# Designing an antibody against a BON domain protein

The surface this antibody covers, on a BON domain-containing protein from Gammaproteobacteria, centres on an alanine-rich helix and the loop that follows it. Small hydrophobic side chains lie beside polar and acidic ones, and a neighbouring loop and strand extend the patch.

Target sequence: MMVGGAAAGGYQLGKDERSASQVTRDGATTASIKSRLIADKLVSAFNVNVDTYENRVTLRGTVGSYAARARAAAIANEVDAVVAVDNQLKVVNSR

Starting heavy and light variable domains: VH: EVQLVESGAEVKKPGSSVKVSCKASGGIFSFYLISWVRQAPGQGLEWMGRIGPLTGTARYAQKFQGRVTITADESTSTAYMELSSLRSEDTAVYYCARTDPNLPGAVFDYWGQGTTVTVSS VL: QSALTQPASVSGSLGQSVTISCTGTSSDVGRLLVVSWYQQHPGKAPNLMIYDSNRASGVSNRFSGSKSGNTASLTISGLQAEDEADYYCSSYVERKGTVFGGGTKLTVL

The predicted pose of the binder on its target:
């Protein structure tokens, strides 16, 4: 849900200064990345959260290996609109 | 240590093709994006395209679409760039360059030494 | 021709500071989001100096990057003779791929 409007207090808490066009484009970018992650044999085993803000992608969640962590970022970077990936995925499983 | 080693210099006739290789060492090859960037004598840098070796997906600058093919062989950790229908204006140094997908932007953190391709009749 | 505009040359004296600009010049670029800077000495491959205002590993703190509006800047303080080189800015442009500025030749006097 987009937080916005003329209401002073509520609006400043959202701090989303993107145009409606940019919000729509970031949503499309997120959808594209999620679709690619779901299709990948290694990464699809994990719940990877994808957020896009001004063409910058943040990946959050847990994966089972450093290979899966790197693979998720590589997939996100293949999407044309993506200008940066902040890989916040944590590796769990001691092996 | 990360290292990109390109194939040797080439002299080609107009109308022929050239295929330049880029062997990567250090790190897991399939995790990086490999780009090709060229530089004509006395000119600036020009991005040609890139490949993600993990997916095999290549993207090309519009100027080169239809003439360039970028491929990768994970088993040998080698990327290739083939440019066809060569003209004299294709005379340039051809670099491969690596992008670590965990870094922001299309950042080229390591570069090959460059391959000189000379197109002359 | 380039969507990123740099001055053709800048110069500075030993020990001084210089700033090299990089400006998005077309609607295709829109807003500069992530800009990187490369140094190239004659006959050598380019070398990454700055990405998104961070210094690359091993790069002297004399080099810094900043951005304001649609212009990115590379500042080199305490100029040394070895700083004489060509400098390129770069950014990723949606639907176009990576673009480079035209390059700036830095002369150290």
């Amino acid at each position: 849900m987009m937080v916005g409007g003329a209401a002073a207090g509520g609006y400043q808490l959202g701090k989303d200064e993107r145009s409606a066009s940019q919000v729509t484009r970031d949503g499309a970018t997120t959808a594209s990345i999620k679709s690619r992650l779901i299709a990948d044999k290694l990464v699809s085993a994990f719940n990877v959260n994808v957020d896009t803000y001004e063409n910058r992608v943040t990946l959050r969640g847990t994966v089972g290996s450093y290979a899966a962590r790197a693979r998720a970022a590589a997939i996100a970077n293949e999407v044309d609109a993506v200008v940066a990936v902040d890989n916040q995925l944590k590796v769990v499983n001691s092996r | 240590e990360v290292q990109l080693v390109e194939s040797g210099a080439e002299v080609k006739k107009p109308g022929s093709s050239v295929k330049v290789s880029c062997k990567a060492s250090g790190g897991i090859f399939s995790f990086y994006l490999i780009s090709w960037v060229r530089q004509a004598p006395g000119q600036g840098l020009e991005w040609m395209g890139r490949i993600g070796p993990l997916t095999g997906t290549a993207r090309y600058a519009q100027k080169f679409q239809g003439r360039v093919t970028i491929t990768a062989d994970e088993s040998t950790s080698t990327a290739y760039m083939e440019l066809s229908s060569l003209r004299s204006e294709d005379t340039a140094v051809y670099y491969c360059a690596r992008t670590d997908p965990n870094l922001p932007g299309a950042v080229f953190d390591y570069w090959g030494q460059g391959t000189t391709v000379t197109v002359s009749s | 021709q380039s969507a990123l505009t740099q001055p053709a040359s800048v110069s500075g004296s030993l020990g001084q500071s210089v700033t090299i600009s990089c400006t998005g010049t077309s609607s295709d670029v829109g807003r500069l989001l992530v800009v990187s800077w490369y140094q190239q000495h004659p006959g050598k491959a380019p070398n990454l100096m700055i990405y998104d205002s961070n210094r690359a590993s091993g790069v002297s703190n004399r080099f810094s990057g900043s951005k304001s509006g649609n212009t990115a800047s590379l500042t080199i303080s305490g100029l040394q003779a070895e700083d004489e080189a060509d400098y390129y800015c770069s950014s990723y442009v949606e639907r176009k791929g990576t673009v480079f500025g035209g390059g700036t030749k830095l002369t150290v006097l």

None of these antibodies has been made or tested, so all structures and binding effects are predictions. Numbering is sequential along each chain. Antibody residues are marked heavy or light, and the rest belong to the target. Each design is built from and compared with the parent, the best design so far.

1. Heavy Leu54 goes to Ile, heavy Thr55 to Ser and light Glu94 to Val. The leucine rests on Arg71, the threonine hydrogen-bonds to Glu78, and the glutamate touches Asp80 and Ala81. The variant is predicted to bind far more readily and becomes the parent. The isoleucine covers Arg71, Ala74 and Ile75, both heavy positions make backbone hydrogen bonds to Glu78, and the valine keeps Ala81. Better packing and less repulsion at Asp80, now salt-bridged to heavy Arg50, may both contribute.

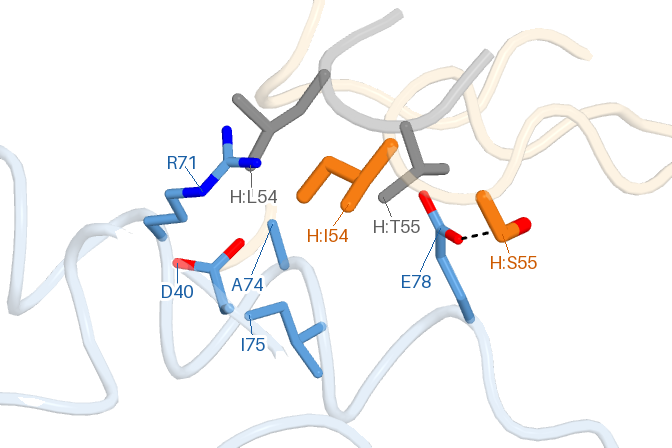
Heavy Leu54 to Ile and Thr55 to Ser near target Arg71, Ala74, Ile75 and Glu78, with old side chains gray, new ones orange and target residues blue. In every panel, a dashed line is a polar contact in that particular model; the description keeps to bonds found in a majority of the models.

2. Heavy Pro101, which sits against Ala73 and Ala74, goes to Phe. This is predicted to weaken binding greatly, so the parent stays. The ring adds packing against Asn77, but heavy Leu33 loses Glu78 and heavy Arg50 loses its salt bridge. In this parent, the extra bulk may displace neighbouring loops.

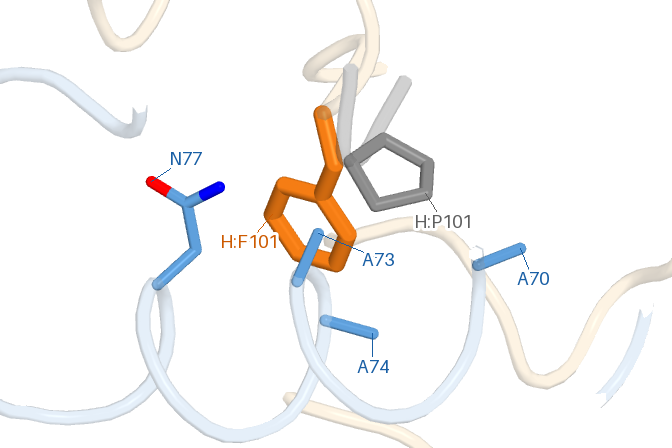
Heavy Pro101 to Phe beside target Ala70, Ala73, Ala74 and Asn77.

3. Heavy Gly105 in CDR-H3, whose backbone hydrogen-bonds to that of Val83, goes to Pro. The result is likely a better binder and becomes the parent. Proline gives up that bond but nestles against Asn77, Val82 and Val83. The added packing, and perhaps a stiffer loop, seem to outweigh the loss.

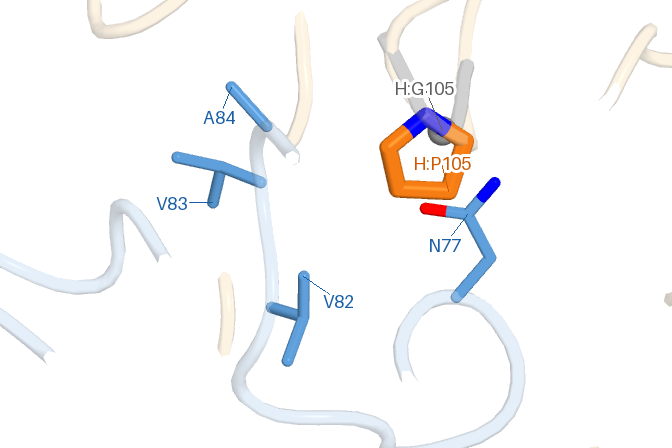
Heavy Gly105 to Pro among target Asn77, Val82, Val83 and Ala84.

4. Heavy Leu33 goes to Ile, heavy Ile54 to Leu and heavy Pro105 to Thr. The first two lie along the helix, while the proline spans Asn77, Val82 and Val83. The variant is expected to fall far short of the parent and is dropped. Threonine hydrogen-bonds to those same residues, but heavy Ile33 loses Glu78 and heavy Leu54 loses Arg71. The new bonds apparently cannot offset the altered fit.

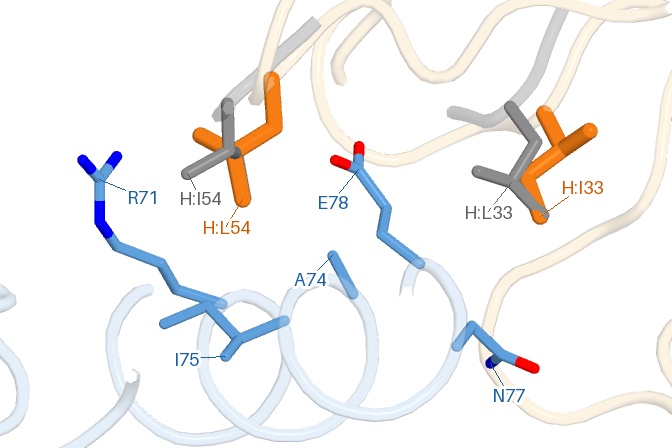
Heavy Ile54 to Leu and Leu33 to Ile along target Arg71, Ile75, Asn77 and Glu78.

5. Light Val34 goes to Ser, light Tyr92 to Phe and light Val94 to Asn. The first only grazes the target, the tyrosine hydrogen-bonds to Asp80's backbone, and the last touches Ala81. The variant is predicted to bind much less readily and is set aside. Phenylalanine meets Ala81 and Val83 but lacks the bonding hydroxyl, while serine and asparagine make little contact. The missing hydrogen bond is one plausible cause.

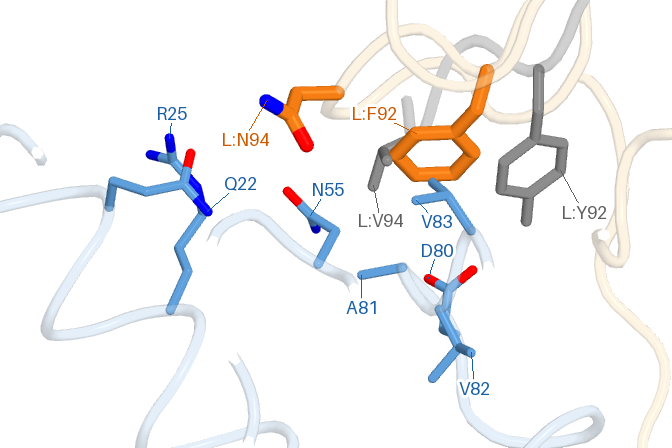
Light Tyr92 to Phe and Val94 to Asn near target Asn55, Asp80, Ala81 and Val83.

6. Heavy Phe31 goes to Asn, heavy Pro53 to Val and heavy Pro101 to Phe. The old phenylalanine covers Ala67, Ala70, Arg71 and Ala74, heavy Pro53 skims Glu78, and heavy Pro101 meets Ala73 and Ala74. Together the substitutions are predicted to strengthen binding, and all carry forward. Asparagine touches only Ala74, valine's backbone bonds to Glu78, and the new ring covers Ala70, Ala73 and Ala74. Shrinking heavy residue 31 may provide room that the ring lacks in design 2, though heavy positions 53 and 105 also differ.

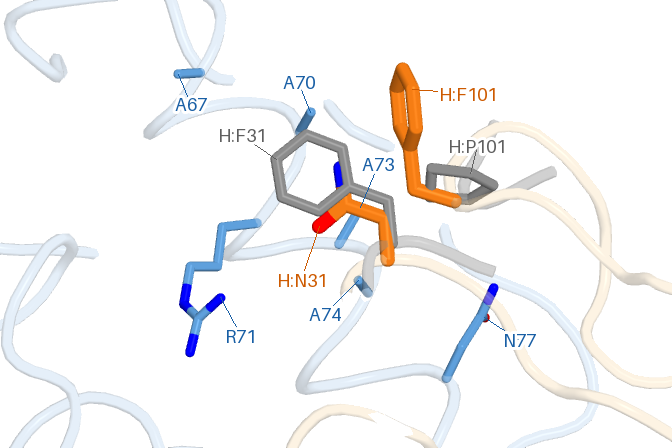
Heavy Pro101 to Phe and Phe31 to Asn over target Ala67, Ala70, Ala73 and Ala74.

7. Heavy Ser30 goes to Gly, heavy Thr99 to Glu and light Arg31 to Leu. The serine brushes Arg71 and the arginine brushes Glu54, while the threonine has no consistent partner. This is likely a far poorer binder, and the parent stays. The antibody cannot be placed reliably on the target, so contacts offer no explanation.

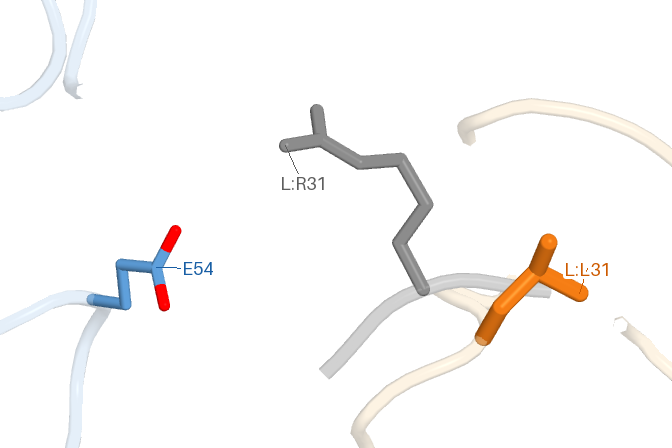
Light Arg31 to Leu near target Glu54, overlaid on the parent's pose.

8. Heavy Gly52 goes to Tyr, heavy Ile54 to Asp and heavy Pro105 to His. The glycine lies near Glu78, the isoleucine covers Arg71, Ala74 and Ile75, and the proline meets Asn77 and Val83. Binding is expected to fall far below the parent's, and the design is dropped. Its modelled placement is uncertain, but crowding and a new negative charge near Glu78 could both hurt.

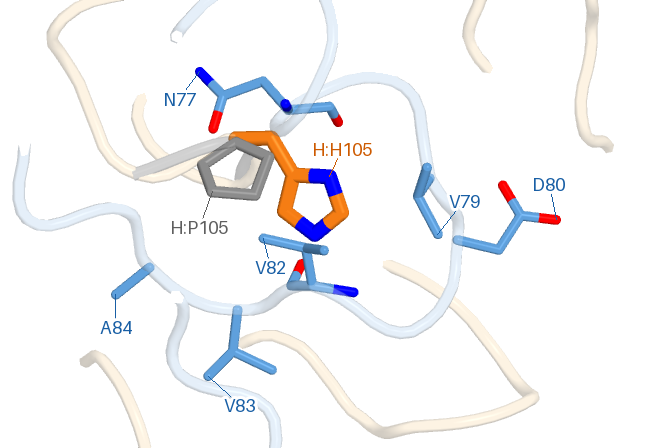
Heavy Pro105 to His near target Asn77, Val82 and Val83, overlaid on the parent's pose.

9. Heavy Pro105, against Asn77 and Val83, goes to Phe. The variant is predicted to associate far less readily, so proline stays. The ring lies on Asp80 and Ala81 instead, heavy Leu33 and Leu103 lose contacts with Asn77, and light Tyr92 loses its bond to Asp80. Phenylalanine is probably too large for proline's niche.

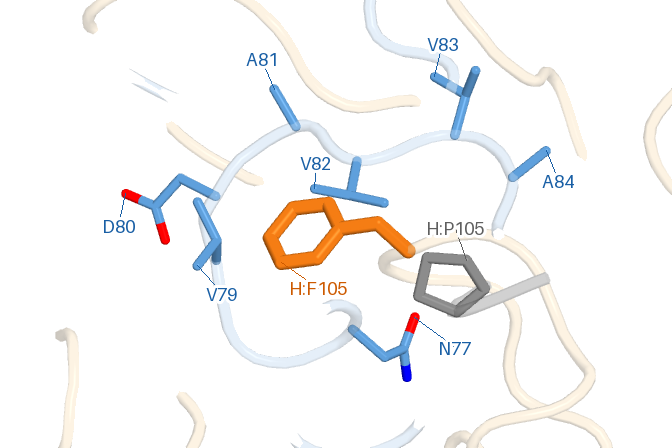
Heavy Pro105 to Phe among target Asn77, Asp80, Ala81 and Val83.

10. Heavy Arg59 goes to Glu, heavy Pro105 to Glu and light Leu32 to Trp. The arginine touches Asp80, the proline Asn77 and Val83, and the leucine Glu54 and Arg56. The combination is predicted to weaken binding sharply and is discarded. No dependable complex emerges, although added acids near Asp80 would plausibly be repelled.

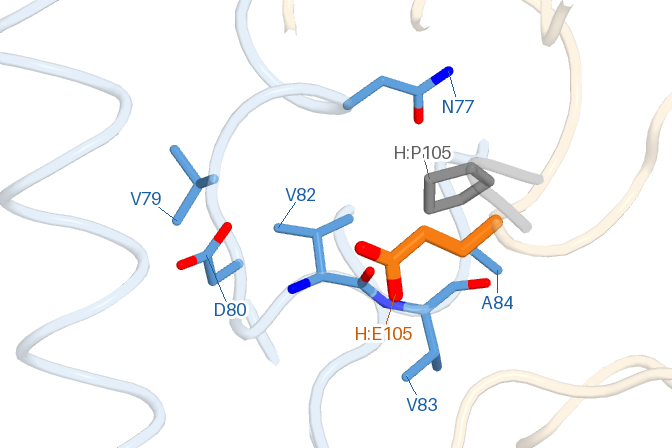
Heavy Pro105 to Glu near target Asn77, Asp80 and Val83, overlaid on the parent's pose.

11. Heavy Leu33 in CDR-H1, resting on Asn77 and Glu78, goes to His. This is likely a much poorer binder, so leucine stays. Histidine reaches the same residues, but heavy Ser55 loses its backbone bond to Glu78, and heavy Leu103 and Pro105 lose contacts with Asn77. The rigid, polar ring seems to unsettle its neighbours.

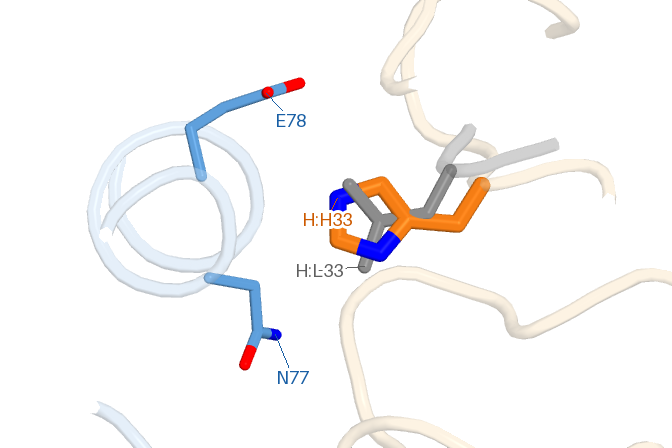
Heavy Leu33 to His beside target Asn77 and Glu78.

12. Heavy Asn31, which touches Ala74, goes to Arg. The variant is expected to bind about as well as the parent, which is retained. Arginine leans on Ala70 instead, and its flexibility may let it fit beside heavy Phe101.

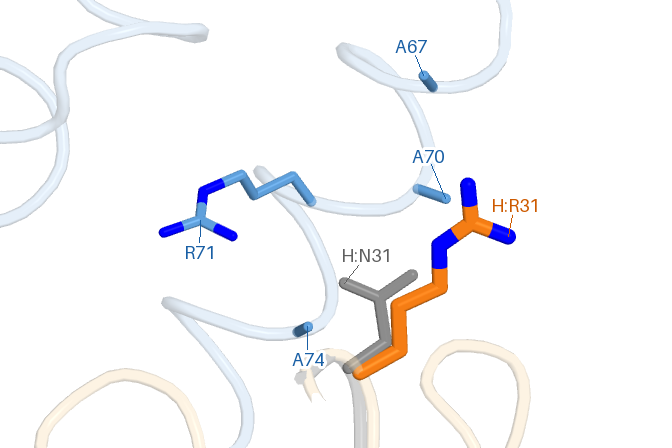
Heavy Asn31 to Arg near target Ala67, Ala70, Arg71 and Ala74.

13. Heavy Phe101, covering Ala70, Ala73 and Ala74, goes to Leu. The variant is predicted to bind far less readily and is not kept. Leucine reaches Ala70 and Ala74 but misses Ala73. Alanines leave a shallow hydrophobic surface, which a broad ring probably covers more fully.

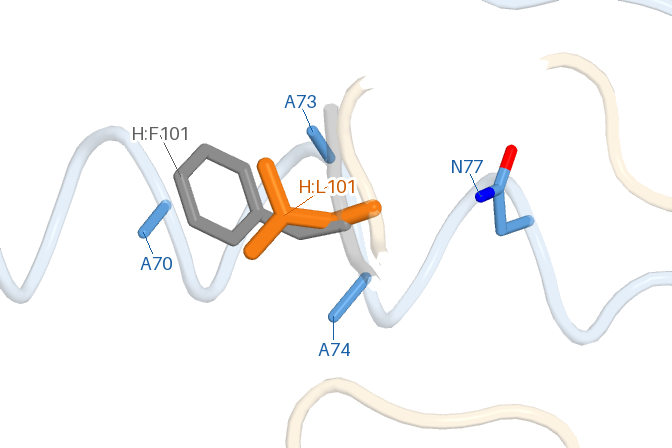
Heavy Phe101 to Leu over target Ala70, Ala73 and Ala74.

14. Heavy Ile54 goes to Leu, heavy Phe101 to Val and light Val94 to Glu. The heavy residues share Ala74 on the helix, and the light valine touches Ala81. These substitutions are predicted to weaken binding, and the parent stays. Heavy Val101 keeps the alanine contacts, but heavy Leu54 loses Ala74 and light Glu94 leaves Ala81. Reduced packing is a likely cause, though no substitution can be singled out.

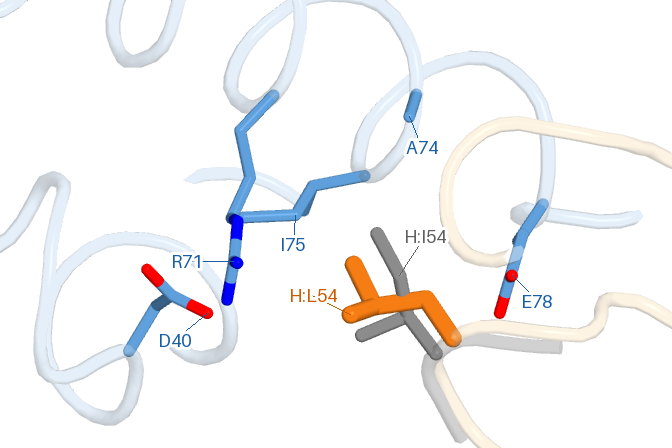
Heavy Ile54 to Leu beside target Arg71, Ala74, Ile75 and Glu78.

15. Heavy Ser55 goes to Arg, light Leu32 to Lys and light Val94 to Ile. The serine bonds to Glu78, the leucine meets Glu54 and Arg56, and the valine touches Ala81. Predicted binding is on par with the parent, which stays. Lysine forms a salt bridge with Glu54 and isoleucine reaches Asn55 and Val83, while arginine gives up the side-chain bond to Glu78 and approaches the like-charged Arg36. Gains and losses may cancel.

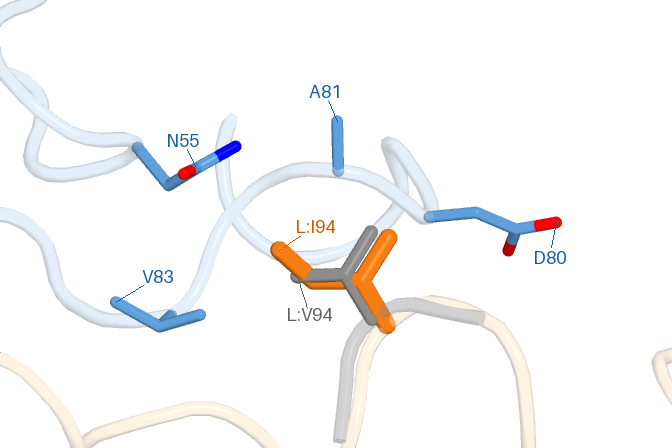
Light Val94 to Ile near target Asn55, Asp80, Ala81 and Val83.

The best overall is design 6, predicted to bind far better than the start. It carries heavy Asn31, Val53, Ile54, Ser55, Phe101 and Pro105, together with light Val94.

Final sequences: VH: EVQLVESGAEVKKPGSSVKVSCKASGGIFSNYLISWVRQAPGQGLEWMGRIGVISGTARYAQKFQGRVTITADESTSTAYMELSSLRSEDTAVYYCARTDFNLPPAVFDYWGQGTTVTVSS VL: QSALTQPASVSGSLGQSVTISCTGTSSDVGRLLVVSWYQQHPGKAPNLMIYDSNRASGVSNRFSGSKSGNTASLTISGLQAEDEADYYCSSYVVRKGTVFGGGTKLTVL

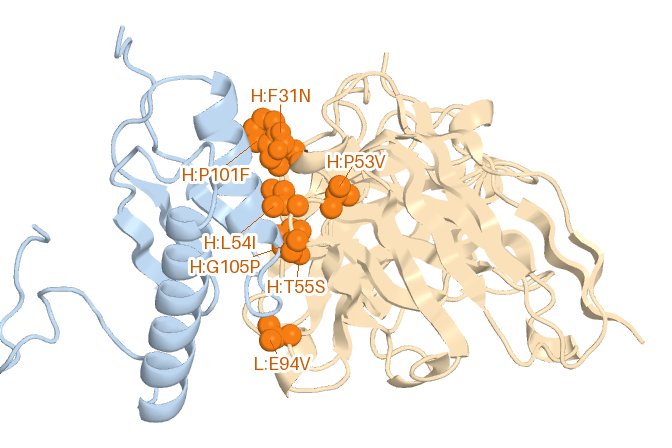
The final complex, with the target pale blue, the antibody pale orange and side chains that differ from the start as orange spheres.

Along the target's helix, the predictions favor closely fitted hydrophobic side chains: Leu at heavy 33, Ile at heavy 54, and Phe at heavy 101 over the alanines. That ring is favored in designs with Asn or Arg at heavy 31, Val at heavy 53 and compact Pro at heavy 105. They also favor polar partners for the acidic residues, with the CDR-H2 backbone and heavy Ser55 at Glu78, and heavy Arg50 and light Tyr92 at Asp80. A modest hydrophobic residue suits light 94.

The clearest things to avoid are His at heavy 33, Phe at heavy 105 and Leu at heavy 101. Less directly, the predictions argue against acids near Glu78 or Asp80, removing the hydroxyl of light Tyr92, and placing phenylalanines at both heavy 31 and heavy 101.